# Nanobody design against a Niabella M15 family metallopeptidase

The target is an M15 family metallopeptidase from Niabella: MTDNEVLAIYGSPGNTNNFTQILAPFPLVIAWDKNVLVQKLTCHKKIAQPLLNVLKDLLSTYGKKRLRELHIDYYGGLYNLRKMRGSATRWSRHSWAIAIDLDPERNLLREDHTTARFARSEYKPMIDIFYRHGFVGYGPEQDYDWMHFEIGI

The starting nanobody, numbered sequentially along the chain: QVQLVESGGGLVQPGGSLRLSCAASGFIIKNYFASWVRQAPGEGFEWVSSINRRGTTYDGDSAKGRFTTSRDDAKNTLYLQMSNLQPEDTGVYYCATRQFLKGGRSESSWGQGTQVTVSS

Here is the predicted structure of the unmutated complex.
């Protein structure tokens, strides 16, 4: 989605009246503080059910043990009101709480398919699960920022 | 000049079928991520289905088992085959393409939409 489409569909960035909490069906590890778990996630109301469905399908497809082994349960953030890196005018999609980052340590911003973990074949089911629920990944679409998944509409 | 034009909408009885078309001009549609999106009166947009550049299709809950998305590269046209239509499928159906650019940027094109009305 373009920034104008995001504004039209999801409203203003940072408007917490548009947010809700979902309860993930498994705890996620905070990627920057691995002793901390989170299970309540703040997201835009309009993506709450699709995101919950992604998380449920991830659990049923991999199981808790395999999710941990693959670092799919490593939470890199969802809501964060900020500008895009290198821009004074464009809001990050995280500002609308419509994007989730997973396992940033192994999927650094500028990594392409030759180094990013999520480009490996064992992650194709995870990527397909996101796409089945209306999300898109920057990795599959741009070969960059493989941690980032956002609502596709 | 980039343009998307939807057609094939109309009035149909419950249980009926329609085939929507989205003709692209000014660009090659297979090089873009493409989606069908609908909007019921007074409602927000609902994602229906998508097709990626490699031809893989993804169906939303409303489309699963009933709608089929396809692309004819020779005609530069995206299709939505709808079957077993119900009144809750009533709305304006849009096709949209998205070009992903570096740095998390994207550009998109939308058609004008085609009206689908399902009623007795």
């Amino acid at each position: 989605m373009t920034d104008n489409e995001v504004l039209a569909i999801y409203g203003s960035p940072g408007n917490t009246n548009n947010f809700t909490q979902i309860l993930a069906p498994f705890p996620l590890v905070i990627a920057w503080d691995k002793n901390v778990l989170v299970q309540k996630l703040t997201c835009h109301k309009k993506i709450a059910q699709p995101l919950l469905n992604v998380l449920k399908d991830l659990l049923s497809t991999y199981g808790k043990k395999r999710l941990r082994e693959l670092h799919i349960d490593y939470y890199g953030g969802l809501y964060n009101l900020r500008k895009m890196r290198g821009s004074a005018t464009r809001w990050s999609r995280h500002s609308w709480a419509i994007a989730i980052d997973l396992d940033p340590e192994r999927n650094l911003l500028r990594e392409d398919h030759t180094t990013a973990r999520f480009a490996r074949s064992e992650y194709k089911p995870m990527i397909d699960i996101f796409y089945r629920h209306g999300f898109v990944g920057y990795g599959p679409e741009q070969d960059y920022d493989w941690m980032h998944f956002e609502i596709g509409i | 000049q980039v343009q998307l034009v939807e057609s094939g909408g109309g009035l149909v009885q419950p249980g009926g079928s329609l085939r929507l078309s989205c003709a692209a001009s000014g660009f090659i549609i297979k090089n873009y991520f493409a989606s069908w999106v609908r909007q019921a009166p007074g409602e927000g947009f609902e994602w229906v289905s998508s097709i990626n550049r490699r031809g893989t299709t993804y169906d939303g809950d409303s489309a699963k088992g009933r709608f089929t998305t396809s692309r004819d590269d020779a005609k530069n046209t995206l299709y939505l085959q709808m079957s077993n239509l119900q009144p809750e499928d009533t709305g304006v159906y849009y096709c949209a393409t998205r070009q992903f650019l570096k740095g998390g940027r994207s550009e998109s094109s939308w058609g004008q939409g085609t009206q689908v009305t399902v009623s007795s």

All structures and outcomes here are computed predictions, and none has been checked by experiment.

## The CDR loops and the target's Glu141, Gln142 and N-terminus

Round 1 swaps the binder's Arg53 to Gly, Phe100 to Trp and Leu101 to Pro. Once these are made, the predicted interaction is badly undermined relative to the baseline, the best design so far. Arg53 in CDR2 salt-bridges target Glu141, which glycine cannot do. In CDR3, Phe100 rests on target Val136, Glu141 and Gln142, while Leu101 only grazes Gln142. The variant has no reliable placement, so its own contacts are unknown.

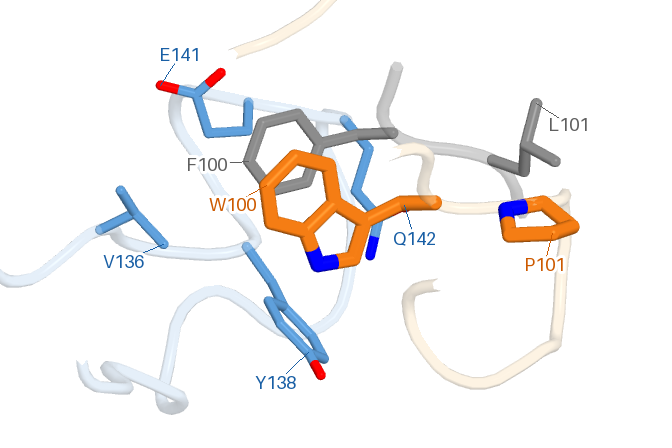
Phe100 to Trp and Leu101 to Pro near target Val136, Glu141 and Gln142, with old side chains gray, new ones orange and target residues blue. Throughout, dashed lines are the polar contacts of just the one model drawn; the text counts only contacts that most of the models share.

Round 2 tries Ser106 to Leu and Ser108 to Gly. As long as both are included, the binder is expected to fall far short of the baseline. These CDR3 serines hydrogen-bond to the target's Met1 backbone and Glu5, respectively. Neither replacement has a hydroxyl, which may loosen the hold on the N-terminus.

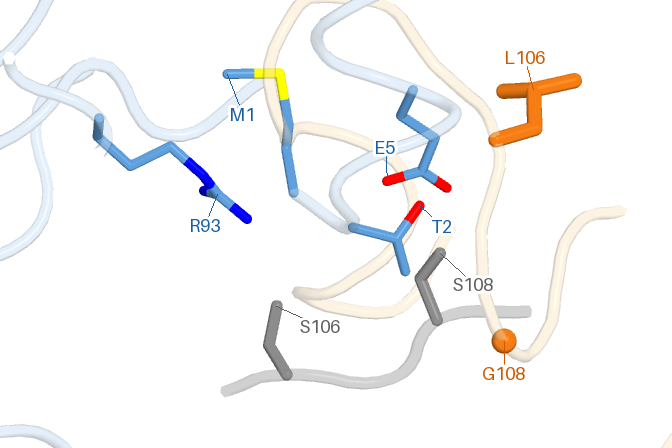
Ser106 to Leu and Ser108 to Gly, overlaid on the baseline pose near target Met1 and Glu5.

In round 3, the binder bearing Phe33 to Gly and Gly104 to Lys is predicted to engage the target far less tightly. Phe33 in CDR1 lies against target Tyr131 and Val136, so glycine probably leaves a gap. Gly104 bonds through its backbone to target Gln142, and lysine adds bulk and charge there. Either swap could be responsible.

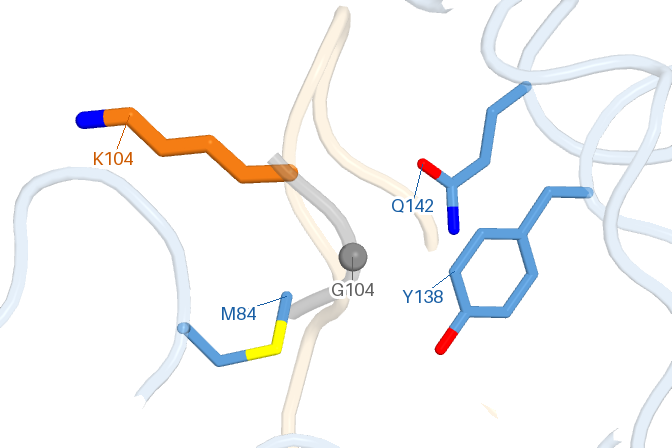
Gly104 to Lys, overlaid on the baseline pose near target Met84, Tyr138 and Gln142.

Round 4 makes Ser106 to Pro and Ser108 to Ala, and the modelled interaction weakens sharply. The hydroxyls facing target Met1 and Glu5 disappear again, and proline also restricts the backbone. With round 2, this suggests that at least one serine matters, without showing which.

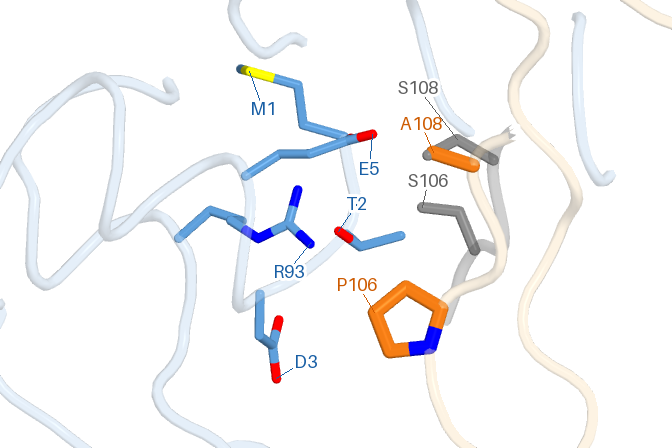
Ser106 to Pro and Ser108 to Ala, overlaid on the baseline pose near target Met1 and Glu5.

## CDR2, CDR3 and the target's charged side chains

With Tyr58 to Leu, Arg98 to Glu and Gly104 to Met included in round 5, the binder is expected to underperform badly. Tyr58 in CDR2 leans on Tyr131 and Arg132 in a target helix, and Gly104 has its backbone bond to target Gln142. Arg98 in CDR3 sits near target Arg93 but forms a salt bridge with Glu150. Reversing its charge would put two acids together, a plausible contributor.

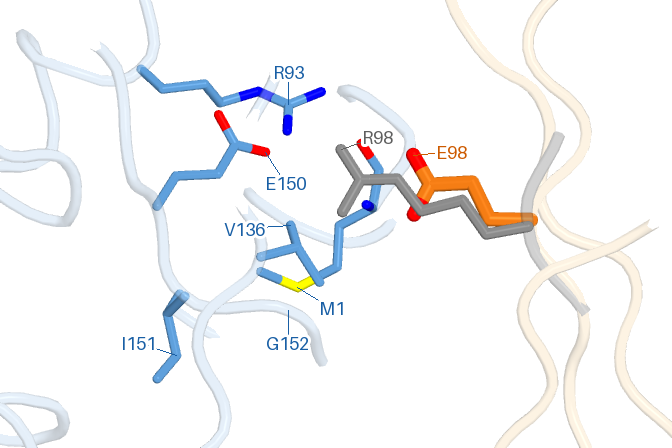
Arg98 to Glu, overlaid on the baseline pose near target Arg93 and Glu150.

The round 6 binder, bearing Tyr58 to Thr and Ser106 to Gly, engages far less tightly in the prediction. Threonine keeps a hydroxyl but is probably too short to cover target Tyr131 and Arg132 as the ring does. Glycine also removes the side chain that bonds to target Met1.

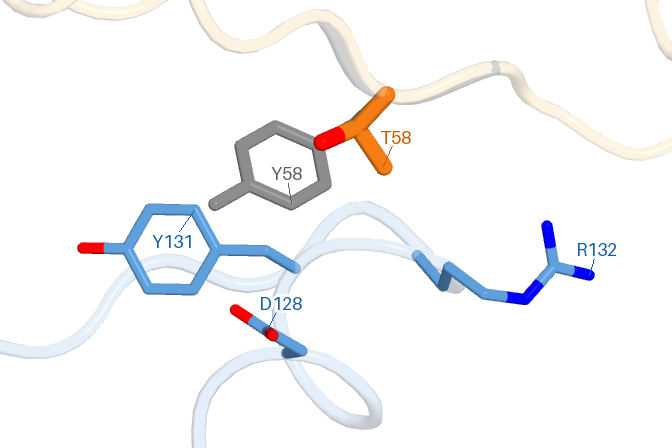
Tyr58 to Thr, overlaid on the baseline pose near target Asp128, Tyr131 and Arg132.

Round 7 brings Gly104 to Gln and Arg105 to Leu. Once they are made, the predicted interaction is strengthened. Arg105 lies against the target's Arg90, two positive charges side by side. Leu105 keeps that contact and adds target Met84, so the gain may come from trading repulsion for nonpolar packing, though the swaps are not tested separately.

Gln104 just brushes target Met84, and the glycine's backbone bond to Gln142 is gone. Elsewhere, binder Arg53 settles against Glu141, Arg98 bonds to the Ile151 backbone and Phe100 reaches Tyr138, while Trp110 loses target Glu5. Both swaps enter the baseline.

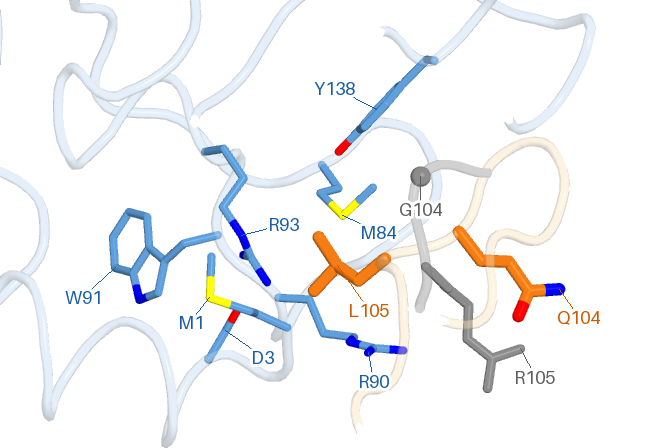
Gly104 to Gln and Arg105 to Leu near target Met84, Arg90 and Arg93.

As long as round 8's Tyr58 to Ile and Phe100 to Gln are included, the binder is predicted to trail the new baseline by a wide margin. Phe100 now nestles among target Val136, Tyr138, Glu141 and Gln142, where a flexible amide is probably a poor substitute for a flat ring. Isoleucine removes a second ring, the one against target Tyr131 and Arg132.

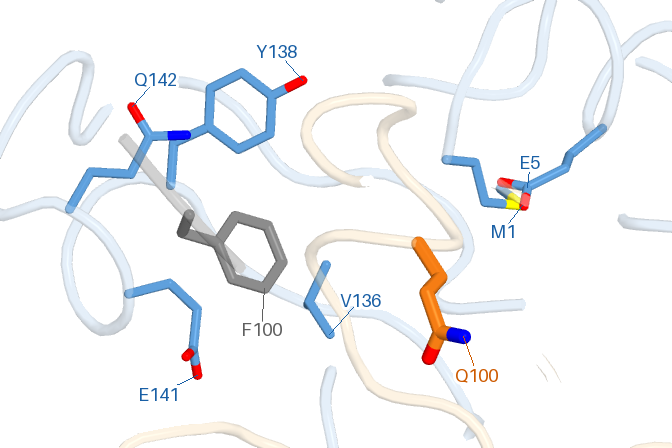
Phe100 to Gln, overlaid on the baseline pose near target Val136, Tyr138, Glu141 and Gln142.

## The surface around target Tyr131 and the loop at Arg90

In round 9, the binder bearing Phe33 to Tyr and Lys102 to Gly is modelled as binding far less tightly. Tyrosine adds only a hydroxyl to the ring touching target Tyr131, Val136 and Glu141. Glycine removes the chain that Lys102 lays against target Tyr144 and may make CDR3 floppier. This round alone cannot separate the two effects.

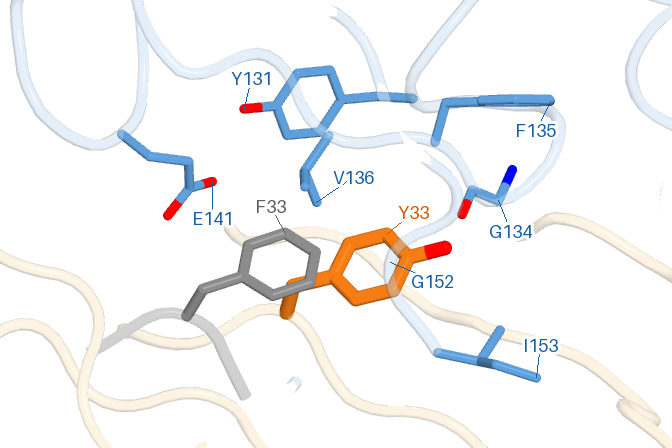
Phe33 to Tyr near target Tyr131, Val136 and Glu141.

Once Arg53 to Gln and Asp59 to Phe are made in round 10, the predicted interaction is severely undermined. Arg53 pairs with target Glu141 and hydrogen-bonds to the backbone of Pro140 and Glu141. Glutamine is shorter and neutral, so it cannot keep the salt bridge. Asp59 has only marginal contact with target Arg132, although a bulky ring there could cause its own trouble.

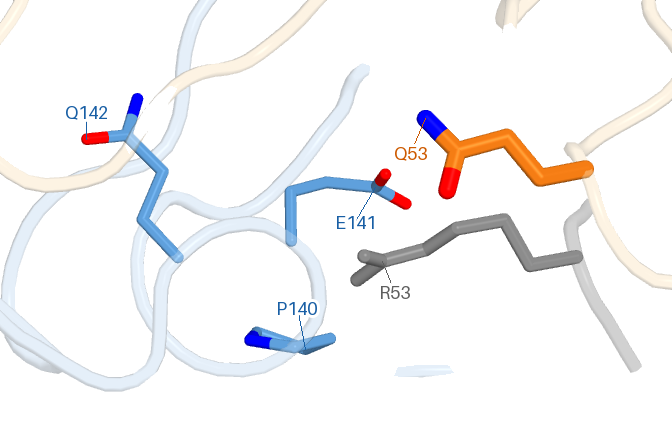
Arg53 to Gln near target Pro140, Glu141 and Gln142.

With round 11's Tyr58 to Arg and Leu105 to Phe, the binder is expected to lag far behind the baseline. Arginine would bring positive charge next to target Arg132, and phenylalanine may fit against target Met84 and Arg90 less comfortably than leucine does.

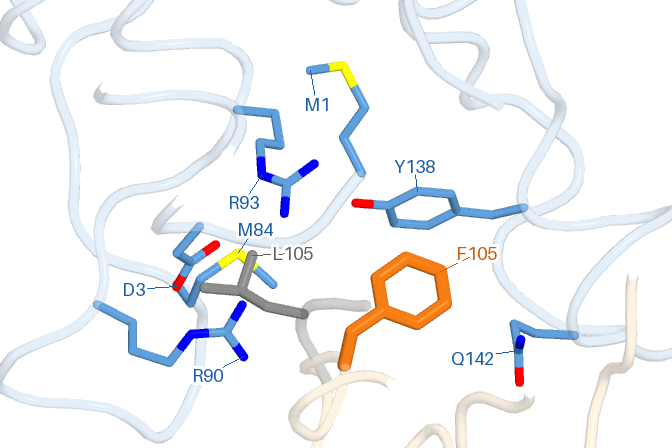
Leu105 to Phe near target Met84, Arg90 and Arg93.

The round 12 binder carries Tyr58 to Lys, Arg98 to Thr and Ser108 to Phe, and its predicted grip is much weaker. Lysine again puts positive charge by target Arg132. Threonine cannot reproduce Arg98's salt bridge to Glu150 and is probably too short for its bonds to the target backbone at Ile151 and Gly152. Phenylalanine removes the Ser108 hydroxyl, which in this baseline bonds to target Met1.

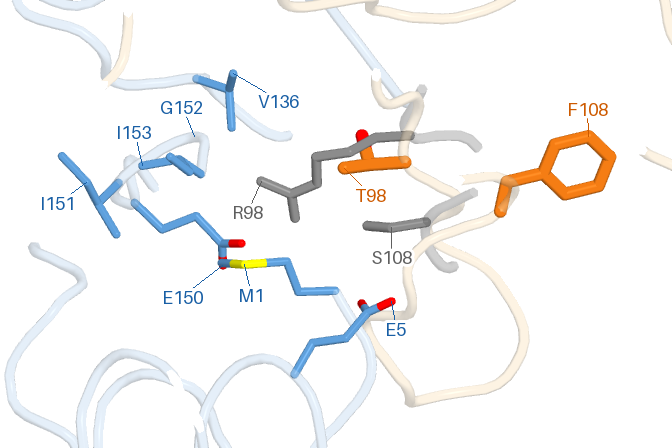
Arg98 to Thr and Ser108 to Phe, overlaid on the baseline pose near target Met1, Glu150, Ile151 and Gly152.

Round 13 combines Phe33 to Tyr, Asn52 to Thr and Glu107 to Asp. Once these are made, the predicted interaction is greatly strengthened. Tyr33 stays on target Tyr131 and Val136 but loses Glu141. Thr52 in CDR2 packs against Tyr131, where asparagine has no lasting target contact. In CDR3, Glu107 only skims target Met1, whereas the shorter Asp107 touches Thr2 and salt-bridges Arg90.

Binder Gln104 also gains a backbone bond to target Gln142, and Trp110 reaches Ile153. No single swap can take the credit, but Tyr33 is evidently acceptable here, which points toward Lys102 to Gly as the problem in round 9. All three join the baseline.

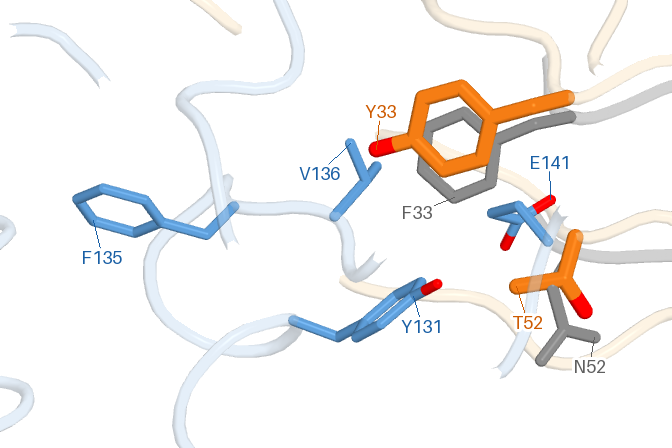
Phe33 to Tyr and Asn52 to Thr near target Tyr131, Val136 and Glu141.

As long as round 14's Thr52 to Phe and Leu105 to Tyr are included, the binder is predicted to do far worse than this baseline. Both put large rings in place of compact side chains, one against target Tyr131 and the other against Met84 and Arg90. Crowding is a reasonable guess and would also fit round 11.

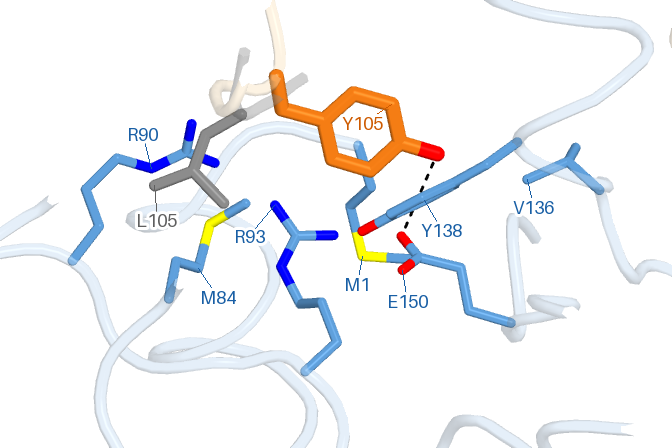
Leu105 to Tyr near target Met84, Arg90 and Arg93.

## The CDR3 backbone and target Gln142

In round 15, the binder bearing Phe100 to Lys, Gly103 to Ile and Ser108 to Met is expected to bind far less tightly. It gives up the ring against target Val136 and Tyr138 and the hydroxyl that bonds to Met1. Gly103 hydrogen-bonds through its backbone to target Gln142, and branched isoleucine may disfavor that conformation.

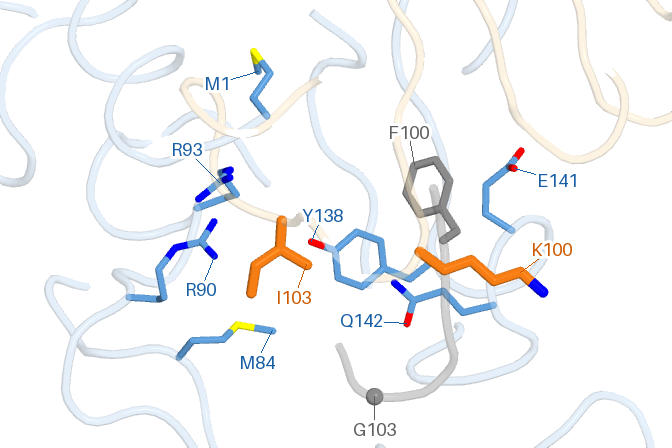
Phe100 to Lys and Gly103 to Ile, overlaid on the baseline pose near target Tyr138, Glu141 and Gln142.

Once round 16's Tyr33 to His, Arg53 to Lys and Gly103 to Pro are made, the modelled interaction is heavily undermined. Histidine offers target Tyr131 and Val136 a smaller, more polar ring. Lysine keeps the charge facing target Glu141 but lacks arginine's broad hydrogen-bonding group. Proline stiffens the backbone that meets target Gln142. Any of these could contribute.

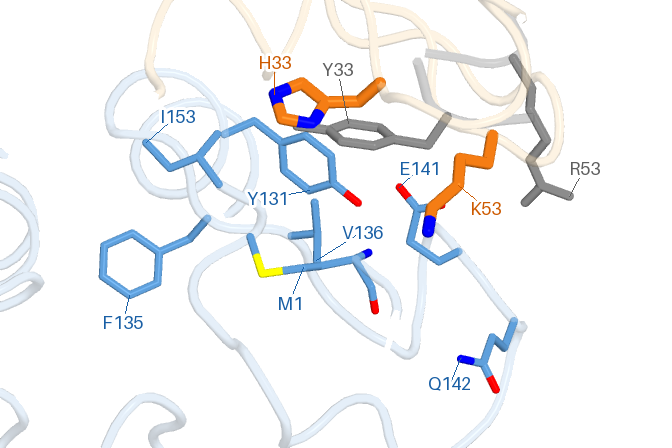
Tyr33 to His and Arg53 to Lys near target Tyr131, Val136 and Glu141.

## What the target wants across the interface

The best design comes from round 13 and is predicted to bind far better than the start, with a confidently modelled interface. It carries Phe33 to Tyr, Asn52 to Thr, Gly104 to Gln, Arg105 to Leu and Glu107 to Asp: QVQLVESGGGLVQPGGSLRLSCAASGFIIKNYYASWVRQAPGEGFEWVSSITRRGTTYDGDSAKGRFTTSRDDAKNTLYLQMSNLQPEDTGVYYCATRQFLKGQLSDSSWGQGTQVTVSS

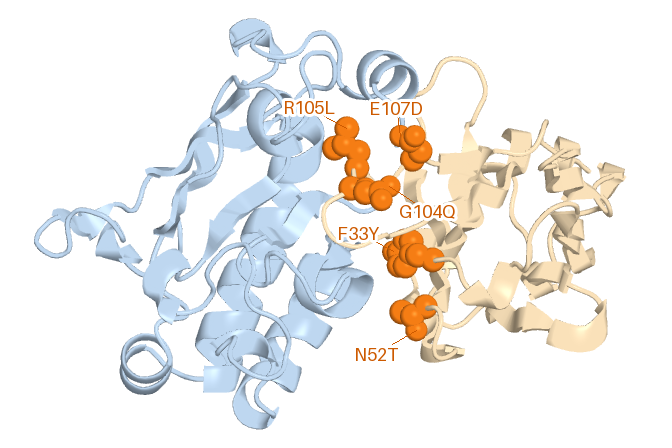
The whole final complex, with the target pale blue, the binder pale orange and side chains that differ from the start as orange spheres.

The predictions favor aromatic rings at binder positions 33, 58 and 100, covering target Tyr131, Arg132, Val136 and Tyr138, with compact Thr52 alongside. Tyr58 also hydrogen-bonds to target Asp128 in this design. They favor arginines at 53 and 98 for target Glu141 and Glu150, and leucine at 105 with aspartate at 107 for the loop bearing Met84 and Arg90.

The rest of CDR3 appears to suit Lys102 against target Tyr144, Gly103 and Gln104 presenting backbone to Gln142, and serines at 106 and 108 beside Met1. Framework residues Val37, Phe45, Trp47 and Trp110 add packing but are never varied.

The predictions argue against stripping those rings or arginines, placing positive charge beside target Arg90 or Arg132, and adding bulky rings at 52 or 105. Because every round changes several residues, each preference for a single position remains an inference.